Mutating a helical minibinder against a DUF1573 domain

A tyrosine sits on a strand of the target, with a tryptophan and several phenylalanines nearby and an acidic loop bordering the site. The target is a DUF1573 domain-containing protein from the Bacteroidota/Chlorobiota group, and the binder is a 77-residue helical miniprotein. Every structure here is computed, and every gain, loss or tie is an estimate from calculation rather than a measurement.

Target sequence: MMLKQRYNYWFIVLFAITVCGTSLYAQPKIVVQDTINWGAVSPDTILDDLEPTVYYSIPIYNKGTEPLIISEVKPSCGCTAAPIDKNVVPPGDSTYMHIGLKLPNQNGELHKLISIFSNDKSDSVKVVNLFAVVERPLQLSSSFIPFNKGSVGDTIRGQIQLTVFGKSPITFKIQSPGSHTRLYSPSEFTIQPGGSGMIDVGYYADKPGAFSCQVVVNTDHKEYPHLDLWGYGFADPKK

Starting binder: MKRLVEAVEYMLEQNGLDEERFEQVEQFMEEMLERKEKDAPKKGGGKARRKIKRLEKKLERLLERHKKRYEKANAEQ

Structure prediction before any mutation:
Amino acid sequence: MMLKQRYNYWFIVLFAITVCGTSLYAQPKIVVQDTINWGAVSPDTILDDLEPTVYYSIPIYNKGTEPLIISEVKPSCGCTAAPIDKNVVPPGDSTYMHIGLKLPNQNGELHKLISIFSNDKSDSVKVVNLFAVVERPLQLSSSFIPFNKGSVGDTIRGQIQLTVFGKSPITFKIQSPGSHTRLYSPSEFTIQPGGSGMIDVGYYADKPGAFSCQVVVNTDHKEYPHLDLWGYGFADPKK
Amino acid sequence: MKRLVEAVEYMLEQNGLDEERFEQVEQFMEEMLERKEKDAPKKGGGKARRKIKRLEKKLERLLERHKKRYEKANAEQ
Repeated sequence: MMLKQRYNYWFIVLFAITVCGTSLYAQPKIVVQDTINWGAVSPDTILDDLEPTVYYSIPIYNKGTEPLIISEVKPSCGCTAAPIDKNVVPPGDSTYMHIGLKLPNQNGELHKLISIFSNDKSDSVKVVNLFAVVERPLQLSSSFIPFNKGSVGDTIRGQIQLTVFGKSPITFKIQSPGSHTRLYSPSEFTIQPGGSGMIDVGYYADKPGAFSCQVVVNTDHKEYPHLDLWGYGFADPKK
Repeated sequence: MKRLVEAVEYMLEQNGLDEERFEQVEQFMEEMLERKEKDAPKKGGGKARRKIKRLEKKLERLLERHKKRYEKANAEQ
């Protein structure tokens, strides 16, 4: 090993110790944002949306001198997806982790984790925290009005519960139902925050088999001015 | 999509294992899919048609699963 510069022994010893003590080790170094907070989120207003999801993509850096090998990205629940673009990240490079967090039906605080496993011995498991607060102004007890069992010639009943959250009451006005359908609950009502109400409808079944009916609800809520509710049921033959 | 799949499942589960009811629910499903196809825009409706095809595949898988349960229950009798 040829040394091109000669120092006195004290500085050579201190410089050699300092260089060895401050030299980069030949190792990878994972660097990633440790918290993602969506804040308050309101799920999509479309009733047909199966799984409202919030998305965010973050870079995972390798700030080390060796390739970073990501062996696993493990969400804390099936409600979270976190695919990455590549699992081998060269020194000085990055990959992207594309996070999708499914929002539950209930309102409130949501906290989930993503664990990133890698060959970085100093951070072999890196945790990314996911936070959100789910805020729905209105929640339905089901995605449709489920009708009870019944037979041809009966008026078959179905109910759906409405729960109001948020800071303001919501007034609901139910349009006149179609043929075969009768309303058994008030056609206009107001639900206070934290309160619940029921839409109760009957369907007159004049033939056997599966049936559907539409219940159109107007509201005074700016984001949900119209609710297009559908009920479904089955009428058994009378005989 | 979520509504129709859930409704079909509800009717199949509520009525138990009955071949006649299974067939009537299947016919209802087909009628609802035909209605969605009619309501799709004829011009520029490619996105709506792809959604309807995905819905159809989900419903077919649901029906096949319930048909297998019905056949298994009958074989155990």

Each mutant is made from the best design so far and compared with it. Replacements always refer to the binder.

What does E6T/A7I/Y10A/Q24I do to the starting design? In helix 1, Glu6 hydrogen-bonds to target Ser143, and Glu6, Ala7 and Tyr10 surround target Phe144. Ala7 also meets target Tyr232, while Tyr10 reaches Pro146 and bonds to the Phe147 backbone. In helix 2, Gln24 rests on target Gly209 and Phe234.

Prediction: The mutant scores far below the start, with no reliable placement on the target. Removing the Tyr10 ring or crowding position 7 could be responsible, but the replacements cannot be judged separately.

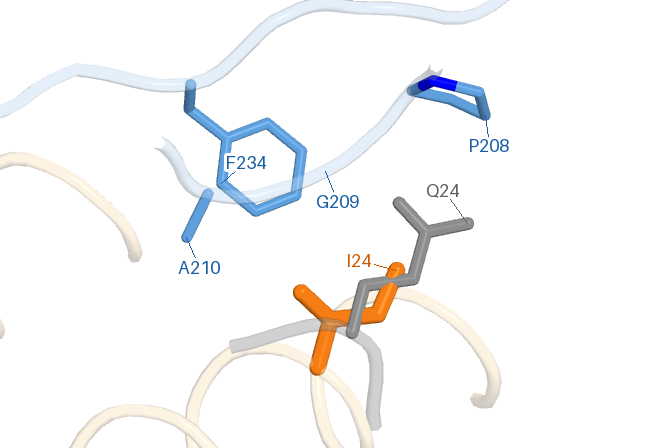
Q24I near target Gly209 and Phe234, with the old side chain gray, the new one orange and target residues blue. Dashes in these pictures mark polar contacts in a single prediction; the text follows the consensus of the predictions, so the two can differ.

How does M1I/F28H fare? Met1 only grazes target Asp48, whereas Phe28 in helix 2 lies across target Ala210, Phe211, Ser212 and Tyr232.

Prediction: It comes out far behind, and the model cannot settle on a bound arrangement. A polar histidine in a largely nonpolar patch is the likelier cause, though untested alone.

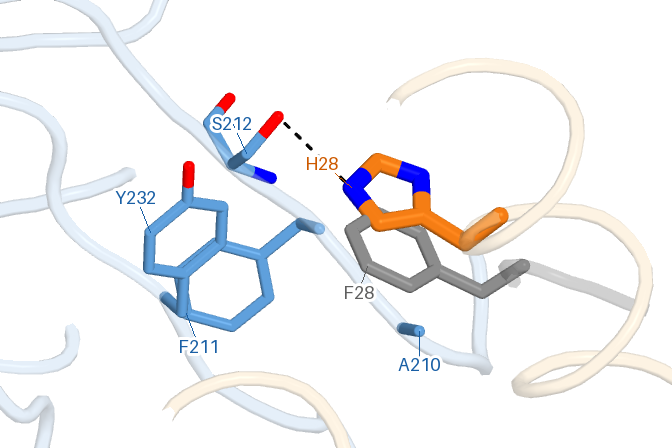
F28H beside target Ala210, Phe211, Ser212 and Tyr232.

What follows from R3H/V25I? Arg3 in helix 1 contacts target Ser143, Phe144 and Trp230 and bonds to the Asp228 backbone. Val25 in helix 2 touches target Phe234.

Prediction: The modelled interaction gets stronger, and both replacements are kept. His3 gives up Phe144 and Asp228 but now leans on Tyr232 and hydrogen-bonds to it. Ile25 stays on Phe234, and binder Gln14 gains a backbone hydrogen bond with target Lys149. A compact polar ring may suit the aromatic pair of Trp230 and Tyr232, although the larger isoleucine could contribute too.

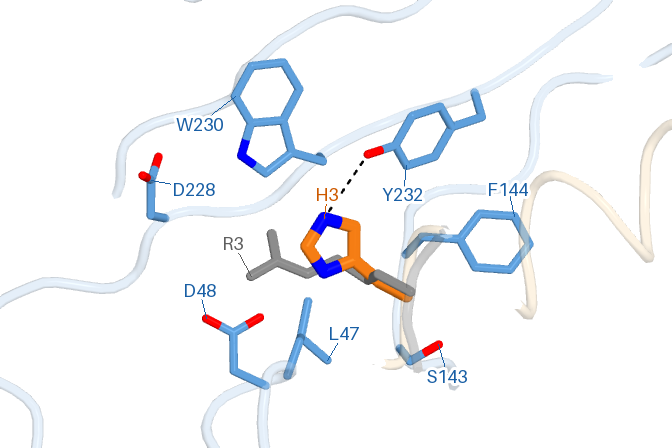
R3H among target Ser143, Phe144, Asp228, Trp230 and Tyr232.

Where does Q24E/M32N land? Gln24 lies against target Gly209 and Phe234, and Met32, further along helix 2, brushes Ser212 and Tyr232.

Prediction: It scores below the best design so far. Glu24 retains only Phe234, Asn32 has no lasting contact, and binder Leu4 loses target Tyr232. Thinner nonpolar coverage, or a negative charge beside Phe234, may account for this.

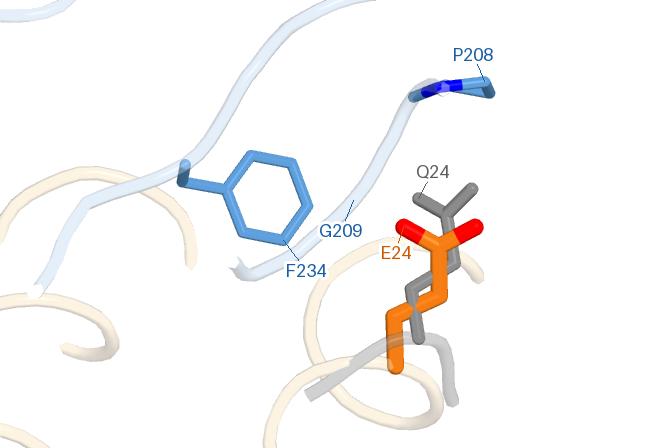
Q24E next to target Pro208, Gly209 and Phe234.

What is the effect of M1N/H3M? Met1 skims target Asp48, while His3 touches Ser143, Trp230 and Tyr232, hydrogen-bonding to the last.

Prediction: The pair is predicted to diminish binding. Asn1 reaches target Asp49 and Met3 contacts Phe144, Trp230 and Tyr232, but the hydrogen bond is gone and binder Leu4 again leaves Tyr232. This suggests that position 3 needs more than nonpolar bulk, though Asn1 may share the cost.

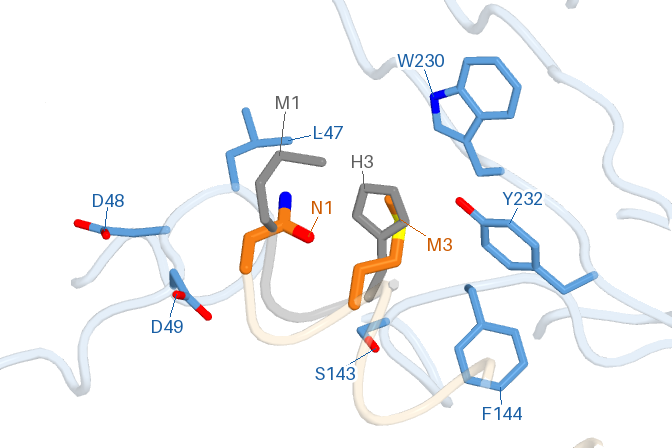
H3M and M1N with target Asp48, Asp49, Phe144, Trp230 and Tyr232.

Does R21K make a difference? Arg21 in helix 2 sits against target Phe234 and forms a salt bridge with Asp236.

Prediction: Lysine comes out ahead and is carried forward. It preserves both interactions, while binder Gln14 loses its backbone bond with target Lys149. The contacts do not explain the gain.

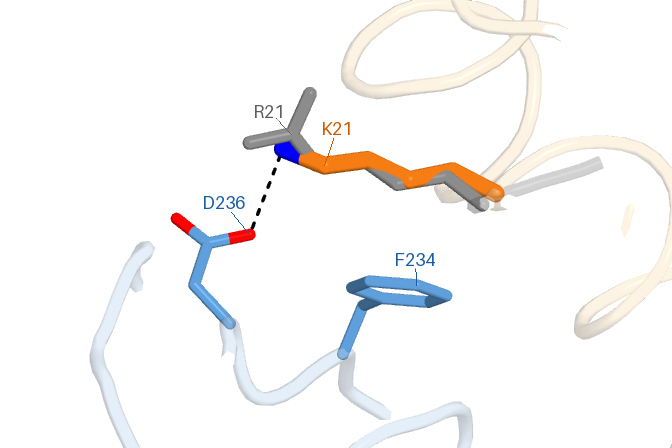
R21K beside target Phe234 and Asp236.

How does K2R/V5L/Q24W/M32Q compare? In helix 1, Lys2 touches target Asp48 and Val5 has no regular partner. Gln24 contacts target Phe234, and Met32 grazes Ser212.

Prediction: The set is predicted to boost binding, and all of it is kept. Arg2 stretches along the target loop from Leu47 to Leu50, bonding to Asn105 and, backbone to backbone, to Asp48. Binder Met1 adds a backbone bond with Asp48, and Leu5 reaches Leu50. Trp24 covers target Pro208, Gly209, Phe234 and Pro237, while Gln32 still only brushes Ser212. Arginine plausibly suits an acidic loop, and tryptophan's broad ring suits prolines, but no replacement can claim the gain alone.

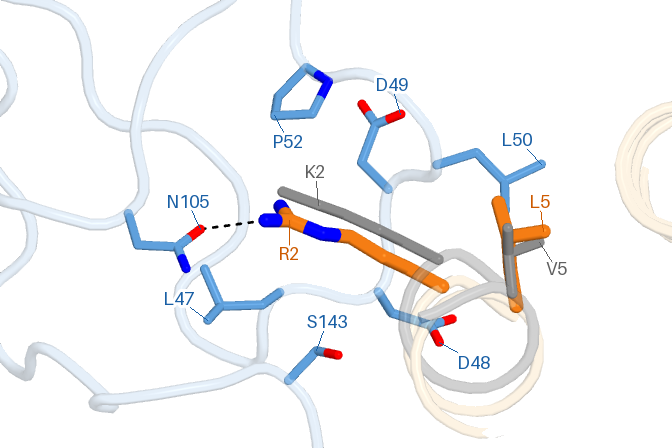
K2R and V5L along target Leu47, Asp48, Asp49, Leu50 and Asn105.

What happens with Q14N/F28L? Gln14 in helix 1 makes glancing contact with target Lys149, and Phe28 spans Ala210, Phe211, Ser212 and Tyr232.

Prediction: The modelled interaction gets weaker. Asn14 remains marginal, and Leu28 misses Ser212. Binder Gln32 gains Ser212 and Tyr232 and Arg35 gains Trp230, while Arg2 slips off Leu47 to Asp49. Together with the histidine mutant, this suggests that position 28 prefers a ring that is also nonpolar.

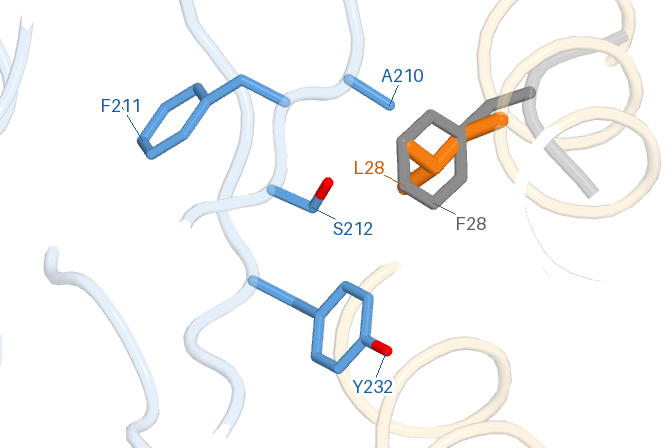
F28L against target Ala210, Phe211, Ser212 and Tyr232.

What does M11L alone do? Met11 in helix 1 rests on target Ala210 and Gly233.

Prediction: The mutant scores about level and is not adopted. Leu11 keeps Gly233 but loses Ala210, and binder Arg2 loses target Asp48 and Asp49. Either nonpolar side chain apparently serves, and those Arg2 contacts seem able to shift at little cost.

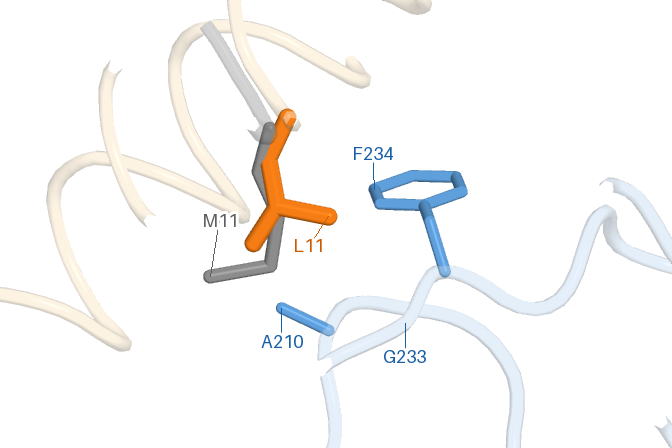
M11L near target Ala210, Gly233 and Phe234.

How does E6D/I52V turn out? Glu6 bonds to target Ser143 and leans on Phe144. Ile52 in helix 3 has no persistent target contact.

Prediction: It comes out behind. Asp6 keeps both interactions and Val52 stays clear of the target, while binder Arg2 loses its packing against Leu47 to Asp49. A shorter acid might pull helix 1 out of position, or valine might loosen the binder's fold, but the contacts leave the cause open.

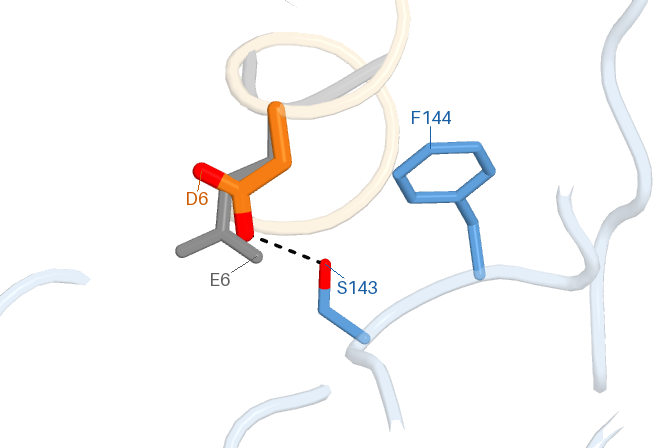
E6D beside target Ser143 and Phe144.

What comes of R54L? Arg54 in helix 3 touches target Leu50 and forms a salt bridge with Glu51.

Prediction: Modelled binding is essentially unchanged, so Arg54 stays. Leu54 holds on to Leu50, and binder Gln14 settles against target Lys149. The lost salt bridge seems to be worth little.

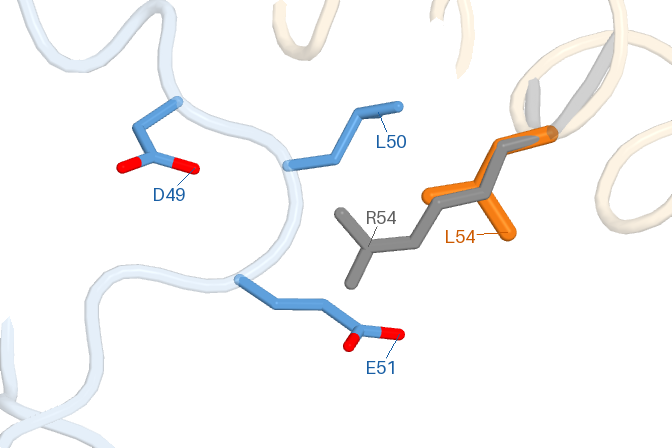
R54L by target Asp49, Leu50 and Glu51.

Where does R2Y/E6I/M11E/N15S stand? All lie in helix 1. Arg2 engages the target's acidic loop and Asn105, Glu6 meets Ser143 and Phe144, and Met11 covers Ala210 and Gly233. Asn15 bonds to target Lys149 and touches Phe234.

Prediction: The mutant scores far below the best design so far and yields no trustworthy complex. It alters several hydrogen-bonding side chains and puts a charge on a nonpolar spot, any of which might matter.

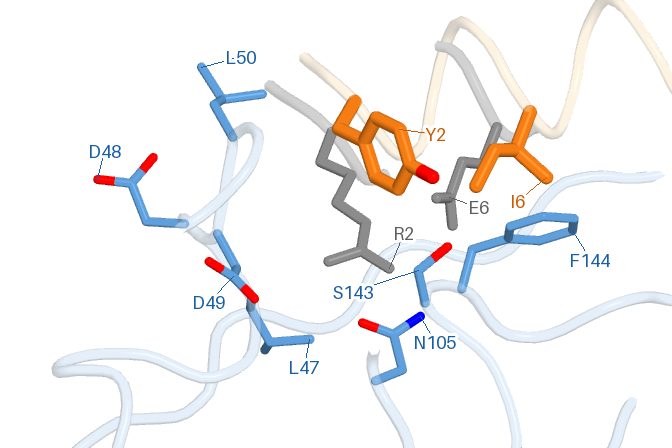
R2Y and E6I with target Asp48, Asp49, Asn105, Ser143 and Phe144.

What does A7M/K51F/R54V/L55F bring? Ala7 sits against target Phe144 and Tyr232. In helix 3, Lys51 grazes target Leu50, Arg54 and Leu55 rest on it, and Arg54 also pairs with Glu51.

Prediction: The modelled interaction gets much weaker, and the binder's position becomes uncertain. Both mutants that enlarge Ala7 fall far behind, hinting at little room there, although each carries other replacements.

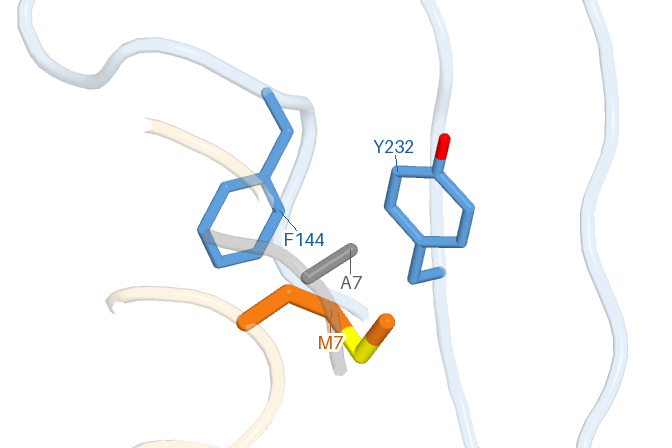
A7M next to target Phe144 and Tyr232.

How does M11L/R35M perform? Met11 contacts target Ala210 and Gly233, while Arg35 in helix 2 has no stable target partner.

Prediction: The result is a tie, and neither replacement is kept. Leu11 again touches only Gly233, and Met35 stays off the target, so position 35 appears to contribute little.

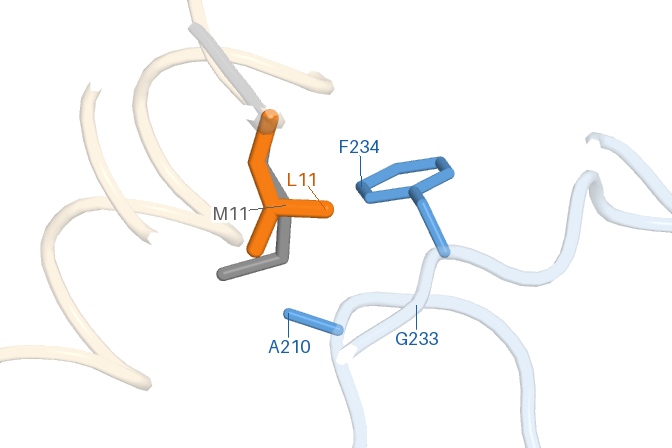
M11L with target Ala210, Gly233 and Phe234.

What is the effect of R54H? Arg54 lies on target Leu50 and pairs its charge with Glu51.

Prediction: Histidine scores about the same and is not adopted. Like leucine, it keeps Leu50 without the salt bridge, again suggesting that this charge pair is dispensable.

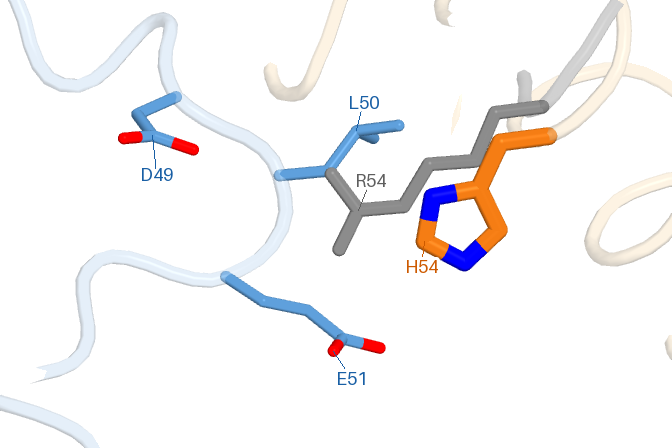
R54H by target Asp49, Leu50 and Glu51.

The best design overall carries K2R/R3H/V5L/R21K/Q24W/V25I/M32Q. It comes out far ahead of the start in the prediction, with a confidently modelled interface.

Final binder: MRHLLEAVEYMLEQNGLDEEKFEWIEQFMEEQLERKEKDAPKKGGGKARRKIKRLEKKLERLLERHKKRYEKANAEQ

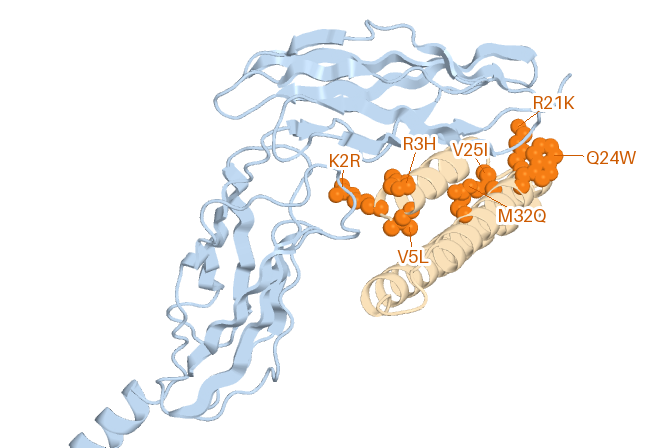
The final complex, with the target pale blue, the binder pale orange and side chains that differ from the start as orange spheres.

The predictions favor a binder whose first two helices cover the target's aromatic residues. In helix 1, that means histidine at position 3 against Trp230 and Tyr232, with Glu6, a small Ala7 and Tyr10 around Phe144, and methionine or leucine at 11. Arg2 and Leu5 engage the target loop from Leu47 to Leu50. In helix 2, the favored arrangement is Lys21 paired with target Asp236, Trp24 and Ile25 on Phe234, and Phe28 beside Tyr232. Helix 3 rests on target Leu50 and tolerates leucine or histidine at 54.

The predictions disfavor mutants that enlarge Ala7, replace Glu6, remove the Tyr10 or Phe28 ring, or put an acid at 11 or 24. These warnings, like most of the preferences, come from combined replacements and are tentative for any one position.